# Substitutions in an antibody Fv against a MerR family regulator

The target was a MerR family transcriptional regulator from Brevibacterium, possibly a single domain: MGHGETATSESGGRLFSISRVAELTGVGVQSLRQYEARGLVTPMRSEGGTRRFSREDIARLRRVRELVDVGANLASIGIILDLQDENTSLRYELRRMQ

The starting Fv: VH: QVQLQESGPGLVKPSETLSLTCTVSGGSISSGKYLWGWIRQPPGKGLEWIGSIDDKGSTYYNPSLKSRVTISVDTSKNQFSLKMNSMTAADTAVYYCARGKGLEGTNIYNYTDLYFDYWGQGTLVTVSS VL: QSALTQPPSVSGAPGQRVAISCTGSSANILSVGGVHWYQQLPRTAPKLLIYGLGDRASGVPDRFSGSQSGTSASLVITGLQPEDEADYFCQSYDSLTKTEVFGTGTKVTVL

Structure prediction before any mutation:
Amino acid sequence: MGHGETATSESGGRLFSISRVAELTGVGVQSLRQYEARGLVTPMRSEGGTRRFSREDIARLRRVRELVDVGANLASIGIILDLQDENTSLRYELRRMQ
Amino acid sequence: QVQLQESGPGLVKPSETLSLTCTVSGGSISSGKYLWGWIRQPPGKGLEWIGSIDDKGSTYYNPSLKSRVTISVDTSKNQFSLKMNSMTAADTAVYYCARGKGLEGTNIYNYTDLYFDYWGQGTLVTVSS
Amino acid sequence: QSALTQPPSVSGAPGQRVAISCTGSSANILSVGGVHWYQQLPRTAPKLLIYGLGDRASGVPDRFSGSQSGTSASLVITGLQPEDEADYFCQSYDSLTKTEVFGTGTKVTVL
């Protein structure tokens, strides 16, 4: 039974189970719950309360993992992600001004 | 139905500069949706990314080649080009141009995390003394 | 040597299953954009098969699938057919070297 993966949508609405996300990010399931509890990722929940992760959630979790790998603690990671997002937004605005 | 086609000389003397052009048809570089890449393959060997360029002229280069590579774009001709200086026998390869795209659903402008969905047929460049 | 390592060759009879590994590091296999796979038939340009998180490119048969676990990715071909005889390359972005990296390549032989 293929319970590790969510149903495919007709396009980009694919959702992933926590076990599949652990495989795709290299982050253990317990750590994924800890990251959610700290607000580093906010997956959707099914009616039964099961976590459903989007592609955006996986991308954000891979960013978290990269920061953990270089030694950032979880408190700092939220701040760093916000700064990275601000930097990206500013670079996009600068590109539009050219 | 996008198509890419490489053009340029097939033979280059050692120490000279390779100049290749990729012509894009069935789509537009100026749309700004894609990056445009150069990839090479020595005969019987694997693929090596050379670099990529967007419609605004921003370039991304393989660090191992960066010192001798220049990629440029001419949106009015729907073309992008490769110049590679100081060619040696080790640079003999099939040179491909390709269209690069970032993964849909990521929120960050990641112009360096690409997959290549359309490729030219390739052009063999031989460096021979 | 490439940061993405593949076996040089694999083989299978028609109808069989073959798997091609692509082994790297967290800096590449776990890149935000995922791991991509290309088929290169003899004397032709590479063709995209699988991209991102296992998405199949348009027109690619569903007997081709991609997966990954840890710092390894795999391309699986089920129902192997003679036309699948080709070279296969994985590719990802490496965040440490800031390079689009292609795997060492795997020749698939159909027996």
């Amino acid at each position: 039974m293929g319970h590790g993966e969510t149903a495919t949508s007709e396009s980009g609405g694919r959702l992933f189970s926590i076990s599949r996300v652990a495989e795709l990010t290299g982050v253990g399931v317990q750590s994924l719950r800890q990251y959610e509890a700290r607000g580093l990722v906010t997956p959707m929940r099914s009616e039964g309360g099961t976590r459903r992760f989007s592609r955006e959630d996986i991308a954000r979790l891979r960013r978290v993992r990269e920061l953990v790998d270089v030694g950032a603690n979880l408190a700092s990671i939220g701040i760093i992600l916000d700064l990275q997002d601000e930097n990206t937004s500013l670079r996009y605005e600068l590109r539009r001004m050219q | 139905q996008v198509q890419l086609q490489e053009s340029g000389p097939g033979l280059v003397k050692p120490s000279e500069t390779l100049s290749l052009t990729c012509t894009v048809s069935g789509g537009s570089i100026s749309s700004g949706k894609y990056l445009w890449g150069w990839i090479r393959q020595p005969p019987g060997k694997g693929l090596e990314w050379i670099g990529s360029i967007d419609d605004k002229g921003s370039t991304y280069y393989n660090p191992s080649l960066k010192s001798r590579v220049t990629i440029s774009v001419d949106t009015s001709k729907n073309q992008f080009s490769l110049k590679m200086n100081s060619m040696t026998a080790a640079d003999t390869a099939v040179y491909y141009c390709a269209r690069g795209k970032g993964l849909e659903g990521t929120n960050i402008y990641n112009y360096t995390d690409l997959y290549f969905d359309y490729w030219g047929q390739g052009t063999l460049v031989t460096v021979s003394s | 040597q490439s940061a993405l390592t593949q076996p040089p060759s694999v083989s299978g009879a028609p109808g069989q299953r073959v798997a091609i590994s692509c082994t790297g590091s967290s800096a590449n296999i776990l890149s935000v954009g995922g791991v991509h796979w290309y088929q290169q038939l003899p004397r032709t340009a590479p063709k995209l098969l699988i991209y991102g998180l296992g998405d199949r490119a348009s027109g690619v048969p569903d007997r081709f699938s991609g997966s990954q676990s840890g710092t390894s990715a795999s391309l699986v071909i089920t129902g192997l057919q003679p036309e699948d005889e080709a070279d296969y390359f994985c590719q990802s972005y490496d965040s440490l070297t800031k390079t689009e990296v292609f795997g060492t390549g795997t020749k698939v032989t159909v027996l």

The site was largely helical and rich in arginine. The light chain lay against target R14, R55, R62 and R65, while the heavy chain reached T88, Y92 and R95. Binder residues carry H: or L: and are numbered sequentially along each chain; unprefixed residues are the target's.

Every structure and effect described here was computed by prediction, not measured. Each variant was compared with the template, the best design so far, and its substitutions were kept only if it did better.

## H:I108->L

H:I108, in CDR-H3, grazed T88. With leucine, the binder was predicted to bind about as tightly. Leucine also grazed T88, so the change in branching probably mattered little.

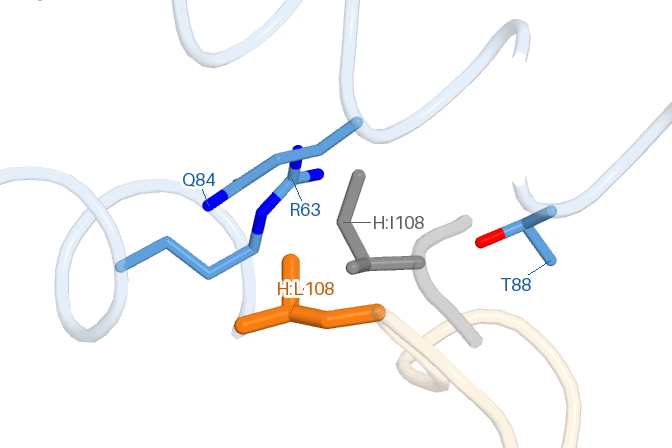
H:I108->L near R63, Q84 and T88, with the old side chain gray, the new orange and target residues blue. In every panel, a dashed line is a polar contact in that particular model; a bond that most other predictions lack is treated as absent in the text.

## H:K56->R and H:T112->P

H:K56 brushed R95 and Q98; H:T112 had no stable contact. This variant roughly matched the template in prediction. The arginine packed against R95, as did H:Y109, but charge repulsion may have offset the gain. The proline stayed clear.

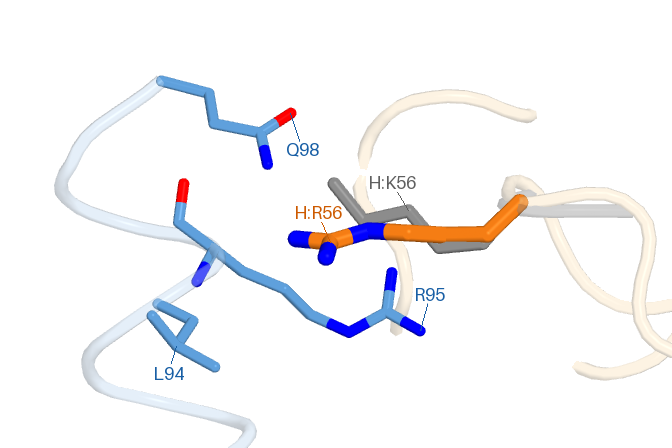
H:K56->R near L94, R95 and Q98.

## H:Y109->Q and H:Y111->K

H:Y109 rested on T88 and Y92, and H:Y111 skimmed R95. The variant was expected to bind more weakly than the template. No reliable pose emerged, so contacts could not explain the loss.

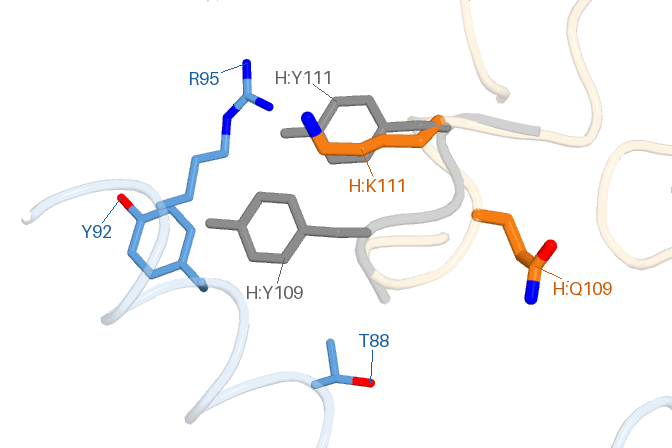
H:Y109->Q and H:Y111->K, overlaid on the template's pose near T88, Y92 and R95.

## H:N107->R and L:L30->E

H:N107 had no regular partner, whereas L:L30 lay against T25 and R65, its backbone hydrogen-bonded to R62. With both substitutions, predicted binding weakened. The pose was uncertain; losing leucine's nonpolar packing was one possible cause.

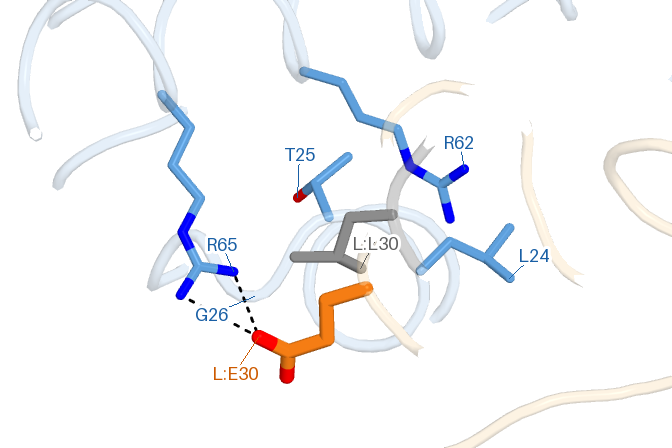
L:L30->E near T25, R62 and R65.

## L:G54->D

L:G54, in CDR-L2, only just reached R14. The aspartate variant was predicted to outbind the template, and replaced it. L:D54 formed salt bridges with R14 and R55, although L:L53 left I58. A carboxylate pairing with neighbouring arginines likely supplied the gain.

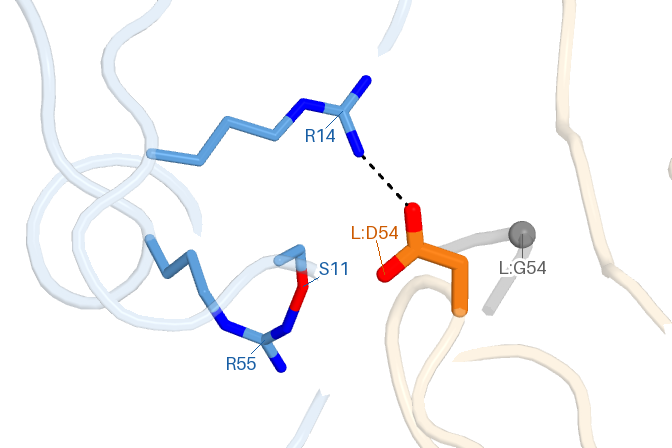
L:G54->D near S11, R14 and R55.

## H:Y109->Q

In this template, H:Y109 packed against R63 and T88. The glutamine variant was expected to bind more weakly. H:Q109 merely brushed Q84, suggesting that nothing replaced the ring's packing.

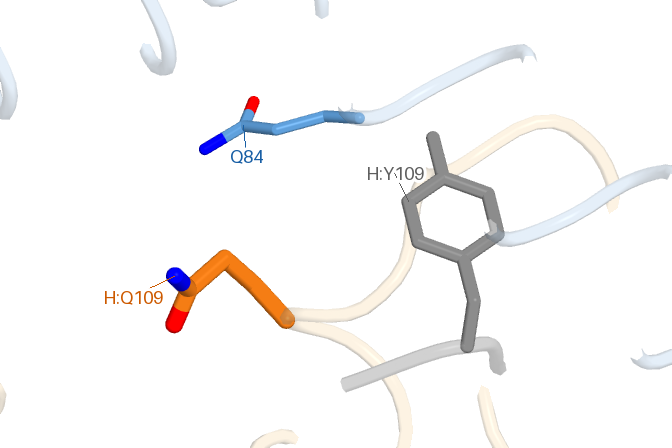
H:Y109->Q near Q84.

## H:Y109->M and H:Y111->E

H:Y109 lay on R63 and T88, while H:Y111 grazed R95. With both replaced, modelled binding stayed about level. Methionine packed against R91 and R95, glutamate formed a salt bridge with R91, and L:G70 gained a backbone hydrogen bond to E23. These contacts may have compensated for the lost rings.

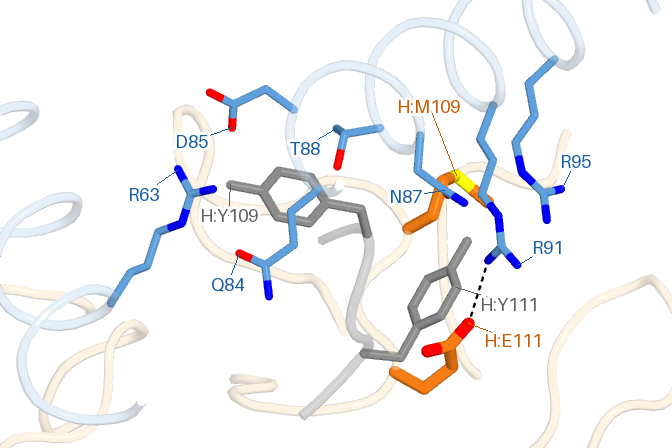
H:Y109->M and H:Y111->E near R63, T88, R91 and R95.

## L:S31->G and L:D54->G

The L:S31 backbone hydrogen-bonded to R62, and L:D54 paired with R14 and R55. This variant fell far below the template in predicted binding. It could not be placed reliably. Removing the carboxylate probably hurt, and glycine may also have loosened CDR-L1.

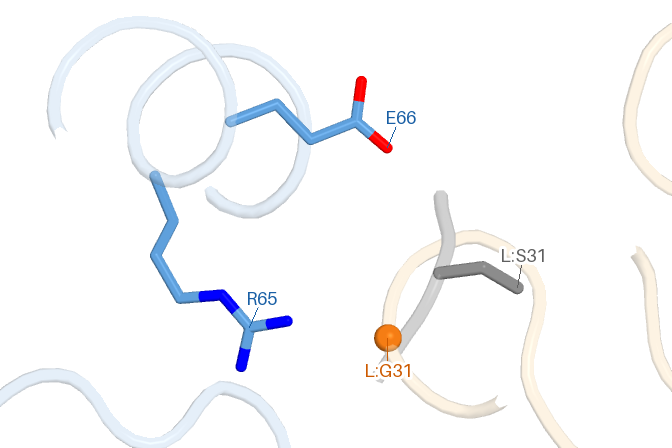
L:S31->G near R65 and E66.

## H:S30->Y and L:L53->E

H:S30 made no lasting contact, and L:L53 leaned on F16. The variant was expected to bind far more weakly. Its pose was unresolved, but a charged group would plausibly suit the F16 ring less than leucine did.

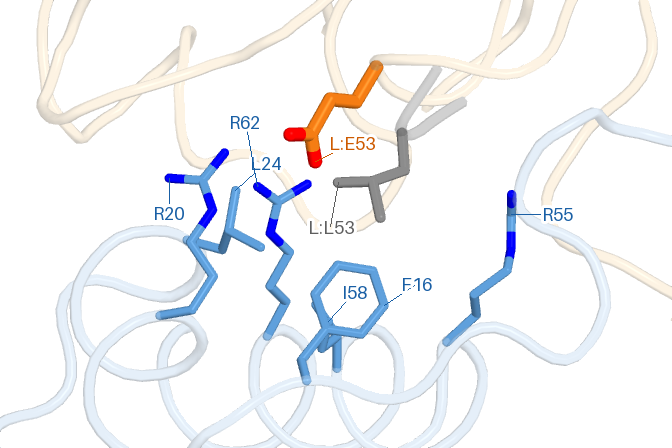
L:L53->E, overlaid on the template's pose near F16, R55 and I58.

## H:Y109->R and L:R56->E

H:Y109 contacted R63 and T88; L:R56 had no steady partner. With these substitutions, computed binding was about as tight. H:R109 formed a salt bridge with E66, perhaps trading packing for charge pairing, while L:E56 remained unengaged.

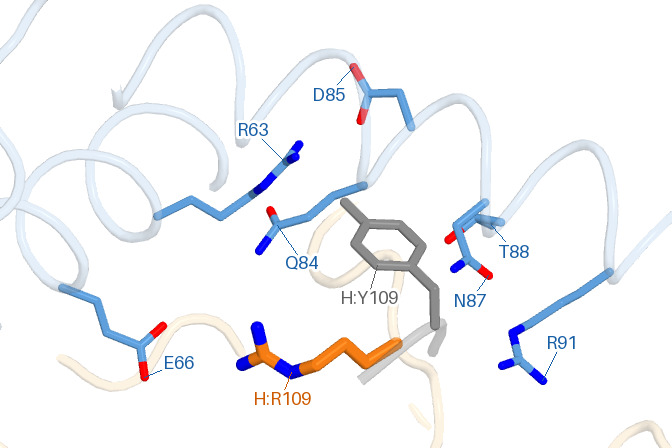
H:Y109->R near R63, E66 and T88.

## L:S95->V

L:S95, in CDR-L3, sat against E66. The valine variant was predicted to underperform the template. Valine scarcely reached E66, although L:L53 regained I58. A small polar side chain probably suited that carboxylate better than a branched nonpolar one.

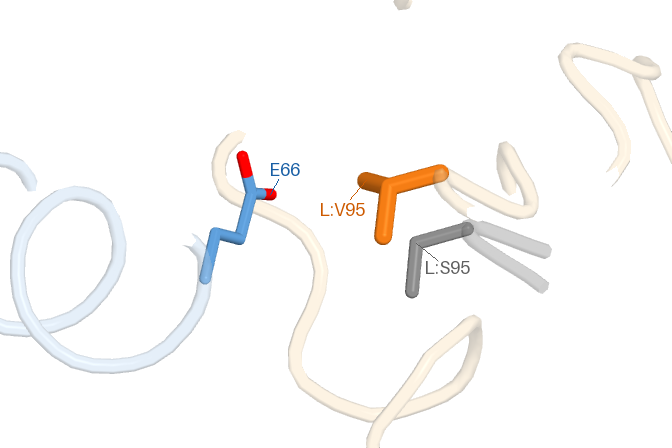
L:S95->V near E66.

## H:K56->L, H:Y109->Q and H:N110->Y

H:K56 held a positive charge near R95, H:Y109 lay on R63 and T88, and H:N110 lacked a partner. This variant was expected to bind more tightly and became the template. H:L56 packed against Q98 and H:I108 against R63, while H:Q109 and H:Y110 made no stable contact. Because H:Y109->Q alone had hurt, its companions presumably compensated, perhaps by relieving repulsion at R95.

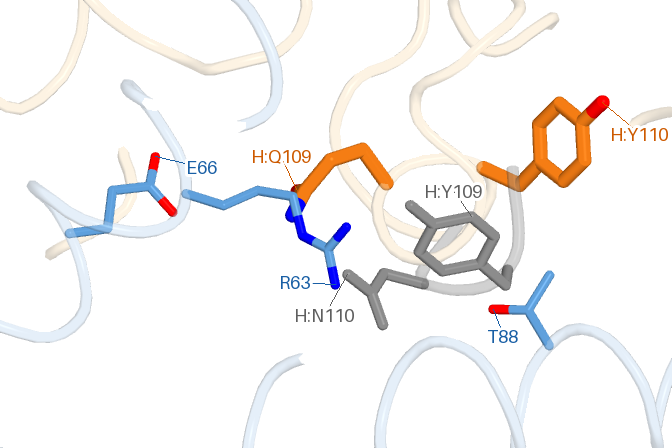
H:Y109->Q and H:N110->Y near R63, E66 and T88.

## H:S31->T, L:V32->I and L:D54->E

H:S31 was unengaged, L:V32 packed against A59, R62 and R63, and L:D54 bridged R14 and R55. With all three substitutions, predicted binding was far weaker. Threonine stayed unengaged, isoleucine added E66, and glutamate paired with R14 and R20, leaving R55. Elsewhere, H:I108 lost R63 while the light chain gained packing on T25 and I58. The larger side chains may have disturbed a close fit, though none was tested alone.

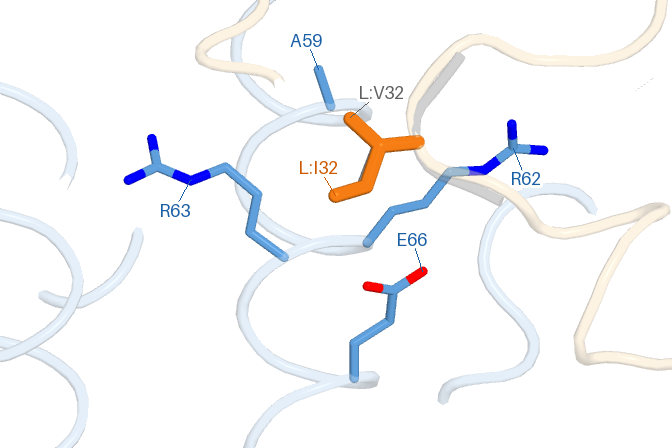
L:V32->I near A59, R62, R63 and E66.

## H:I108->P and H:T112->P

H:I108 rested on R63 and Q84; H:T112 had no consistent contact. The double proline variant was predicted to outbind the template and was carried forward. Neither proline held the target, but H:N107 gained a hydrogen bond to T88 and H:Y110 settled against Q84 and N87, while H:G32 lost its backbone bond to R95. Proline restricts the backbone, so the pair may have shaped CDR-H3 to present its other residues better.

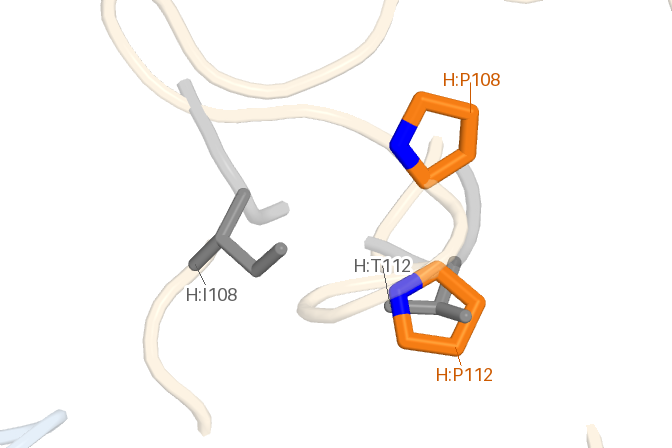
H:I108->P and H:T112->P, with no target residue near enough to draw.

## H:N107->M and L:G34->S

H:N107 hydrogen-bonded to T88, and L:G34 skimmed R62. The variant was expected to bind much more weakly. Serine still skimmed R62, while methionine packed against R63, Q84 and T88 in a shifted pose. Despite new contacts from L:L30 and L:V32, the hydrogen bonds from H:Y111 to R63 and L:S26 to R65 were lost, as was H:Y111's packing against Q84. Methionine may have displaced that tyrosine.

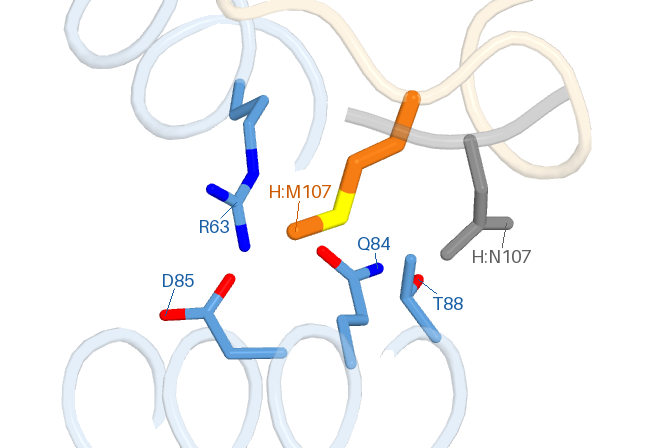
H:N107->M near R63, Q84 and T88.

## L:S31->F and L:S95->P

L:S31 bonded to R62 through its backbone, and L:S95 now only grazed E66. With both replaced, modelled binding dropped sharply. No dependable pose showed why, though a bulky ring or a rigid proline could have distorted these loops.

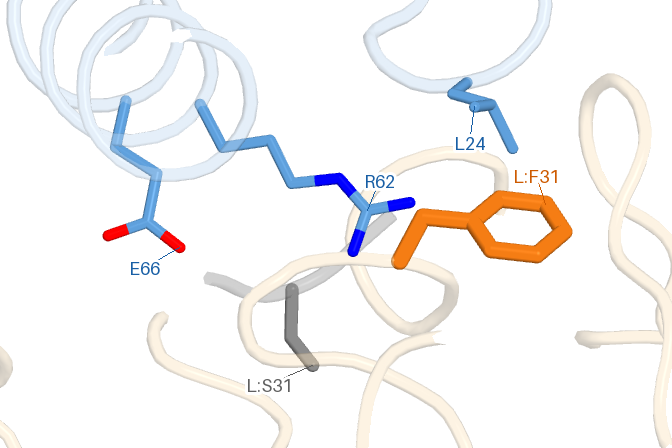
L:S31->F, overlaid on the template's pose near L24, R62 and E66.

## H:L56->A and L:L53->F

Here H:L56 lay against R95 and L:L53 against R55. The variant was predicted to underperform the template by a wide margin. Alanine hardly reached R95, and phenylalanine packed against I58 and R62. L:D54 lost its R55 salt bridge and L:S26 its R65 bond, although L:L30 gained packing there. Either lost heavy-chain packing or crowding in CDR-L2 could have been responsible.

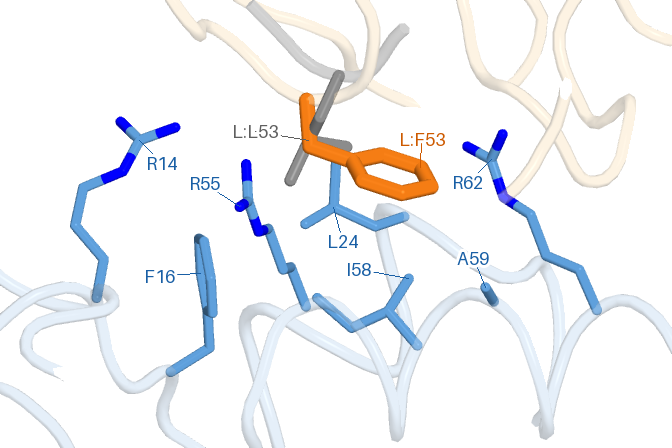
L:L53->F near F16, R55, I58 and R62.

## H:N107->S and L:S26->R

H:N107 hydrogen-bonded to T88, and the L:S26 backbone to R65. This variant was expected to bind more tightly and became the template. Both bonds survived. Serine added packing against T88, and arginine lay along R65 and formed a salt bridge with D69. H:Q109 gained R91, while L:L30 lost T25. Together, the gains apparently outweighed the like charges at R65.

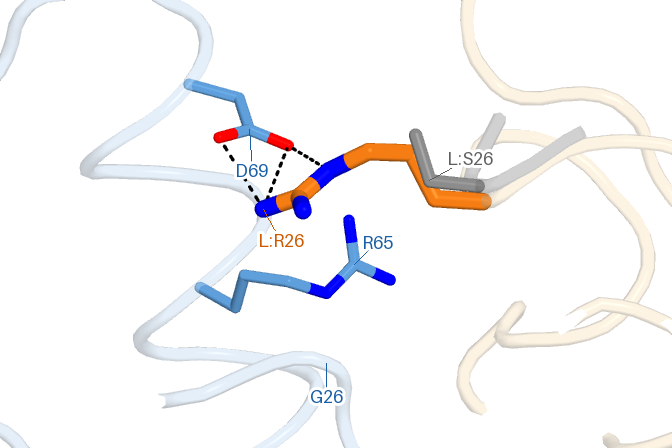
L:S26->R near G26, R65 and D69.

## The resulting design

That last variant was the best overall, with a confidently modelled interface and far better predicted binding than the start: VH: QVQLQESGPGLVKPSETLSLTCTVSGGSISSGKYLWGWIRQPPGKGLEWIGSIDDLGSTYYNPSLKSRVTISVDTSKNQFSLKMNSMTAADTAVYYCARGKGLEGTSPQYYPDLYFDYWGQGTLVTVSS VL: QSALTQPPSVSGAPGQRVAISCTGSRANILSVGGVHWYQQLPRTAPKLLIYGLDDRASGVPDRFSGSQSGTSASLVITGLQPEDEADYFCQSYDSLTKTEVFGTGTKVTVL

It carried H:K56->L, H:N107->S, H:I108->P, H:Y109->Q, H:N110->Y, H:T112->P, L:S26->R and L:G54->D.

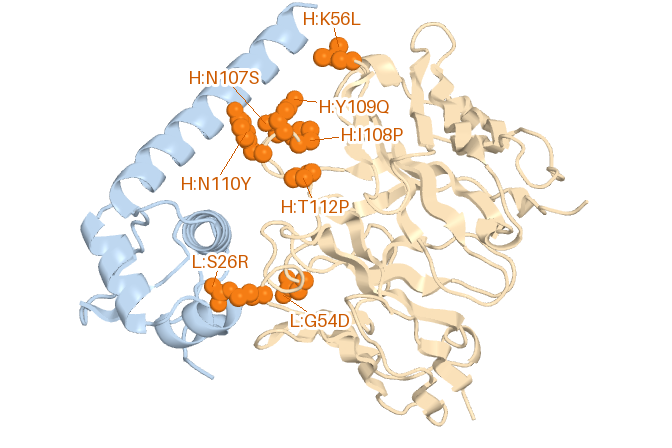
The final complex, with the target pale blue, the binder pale orange and substituted side chains as orange spheres.

## What the predictions favored

In the light chain, the predictions favored aspartate at L:54 facing R14 and R55, the only gain traced to a single substitution, supported by L:D55 and a leucine at L:53 against F16. L:L30, L:S31, L:V32 and framework L:Q68 held the surface around R62 and R65, while L:R26 reached D69.

In the heavy chain, they favored aspartate at H:55 and leucine at H:56 beside R95, a small hydrogen-bonding residue at H:107 for T88, and prolines flanking H:Y110 and H:Y111, which covered R63, Q84 and N87. H:109 accepted several side chains when other positions changed too.

They disfavored valine at L:95. Variants carrying glutamate at L:30, L:53 or L:54, glycine at L:31, or more bulk at L:31, L:32, L:53 or H:107 also fared worse, although each held other substitutions, so those cautions remained tentative. Even on this arginine-rich target, negative charge seemed to help only where its position and reach fitted.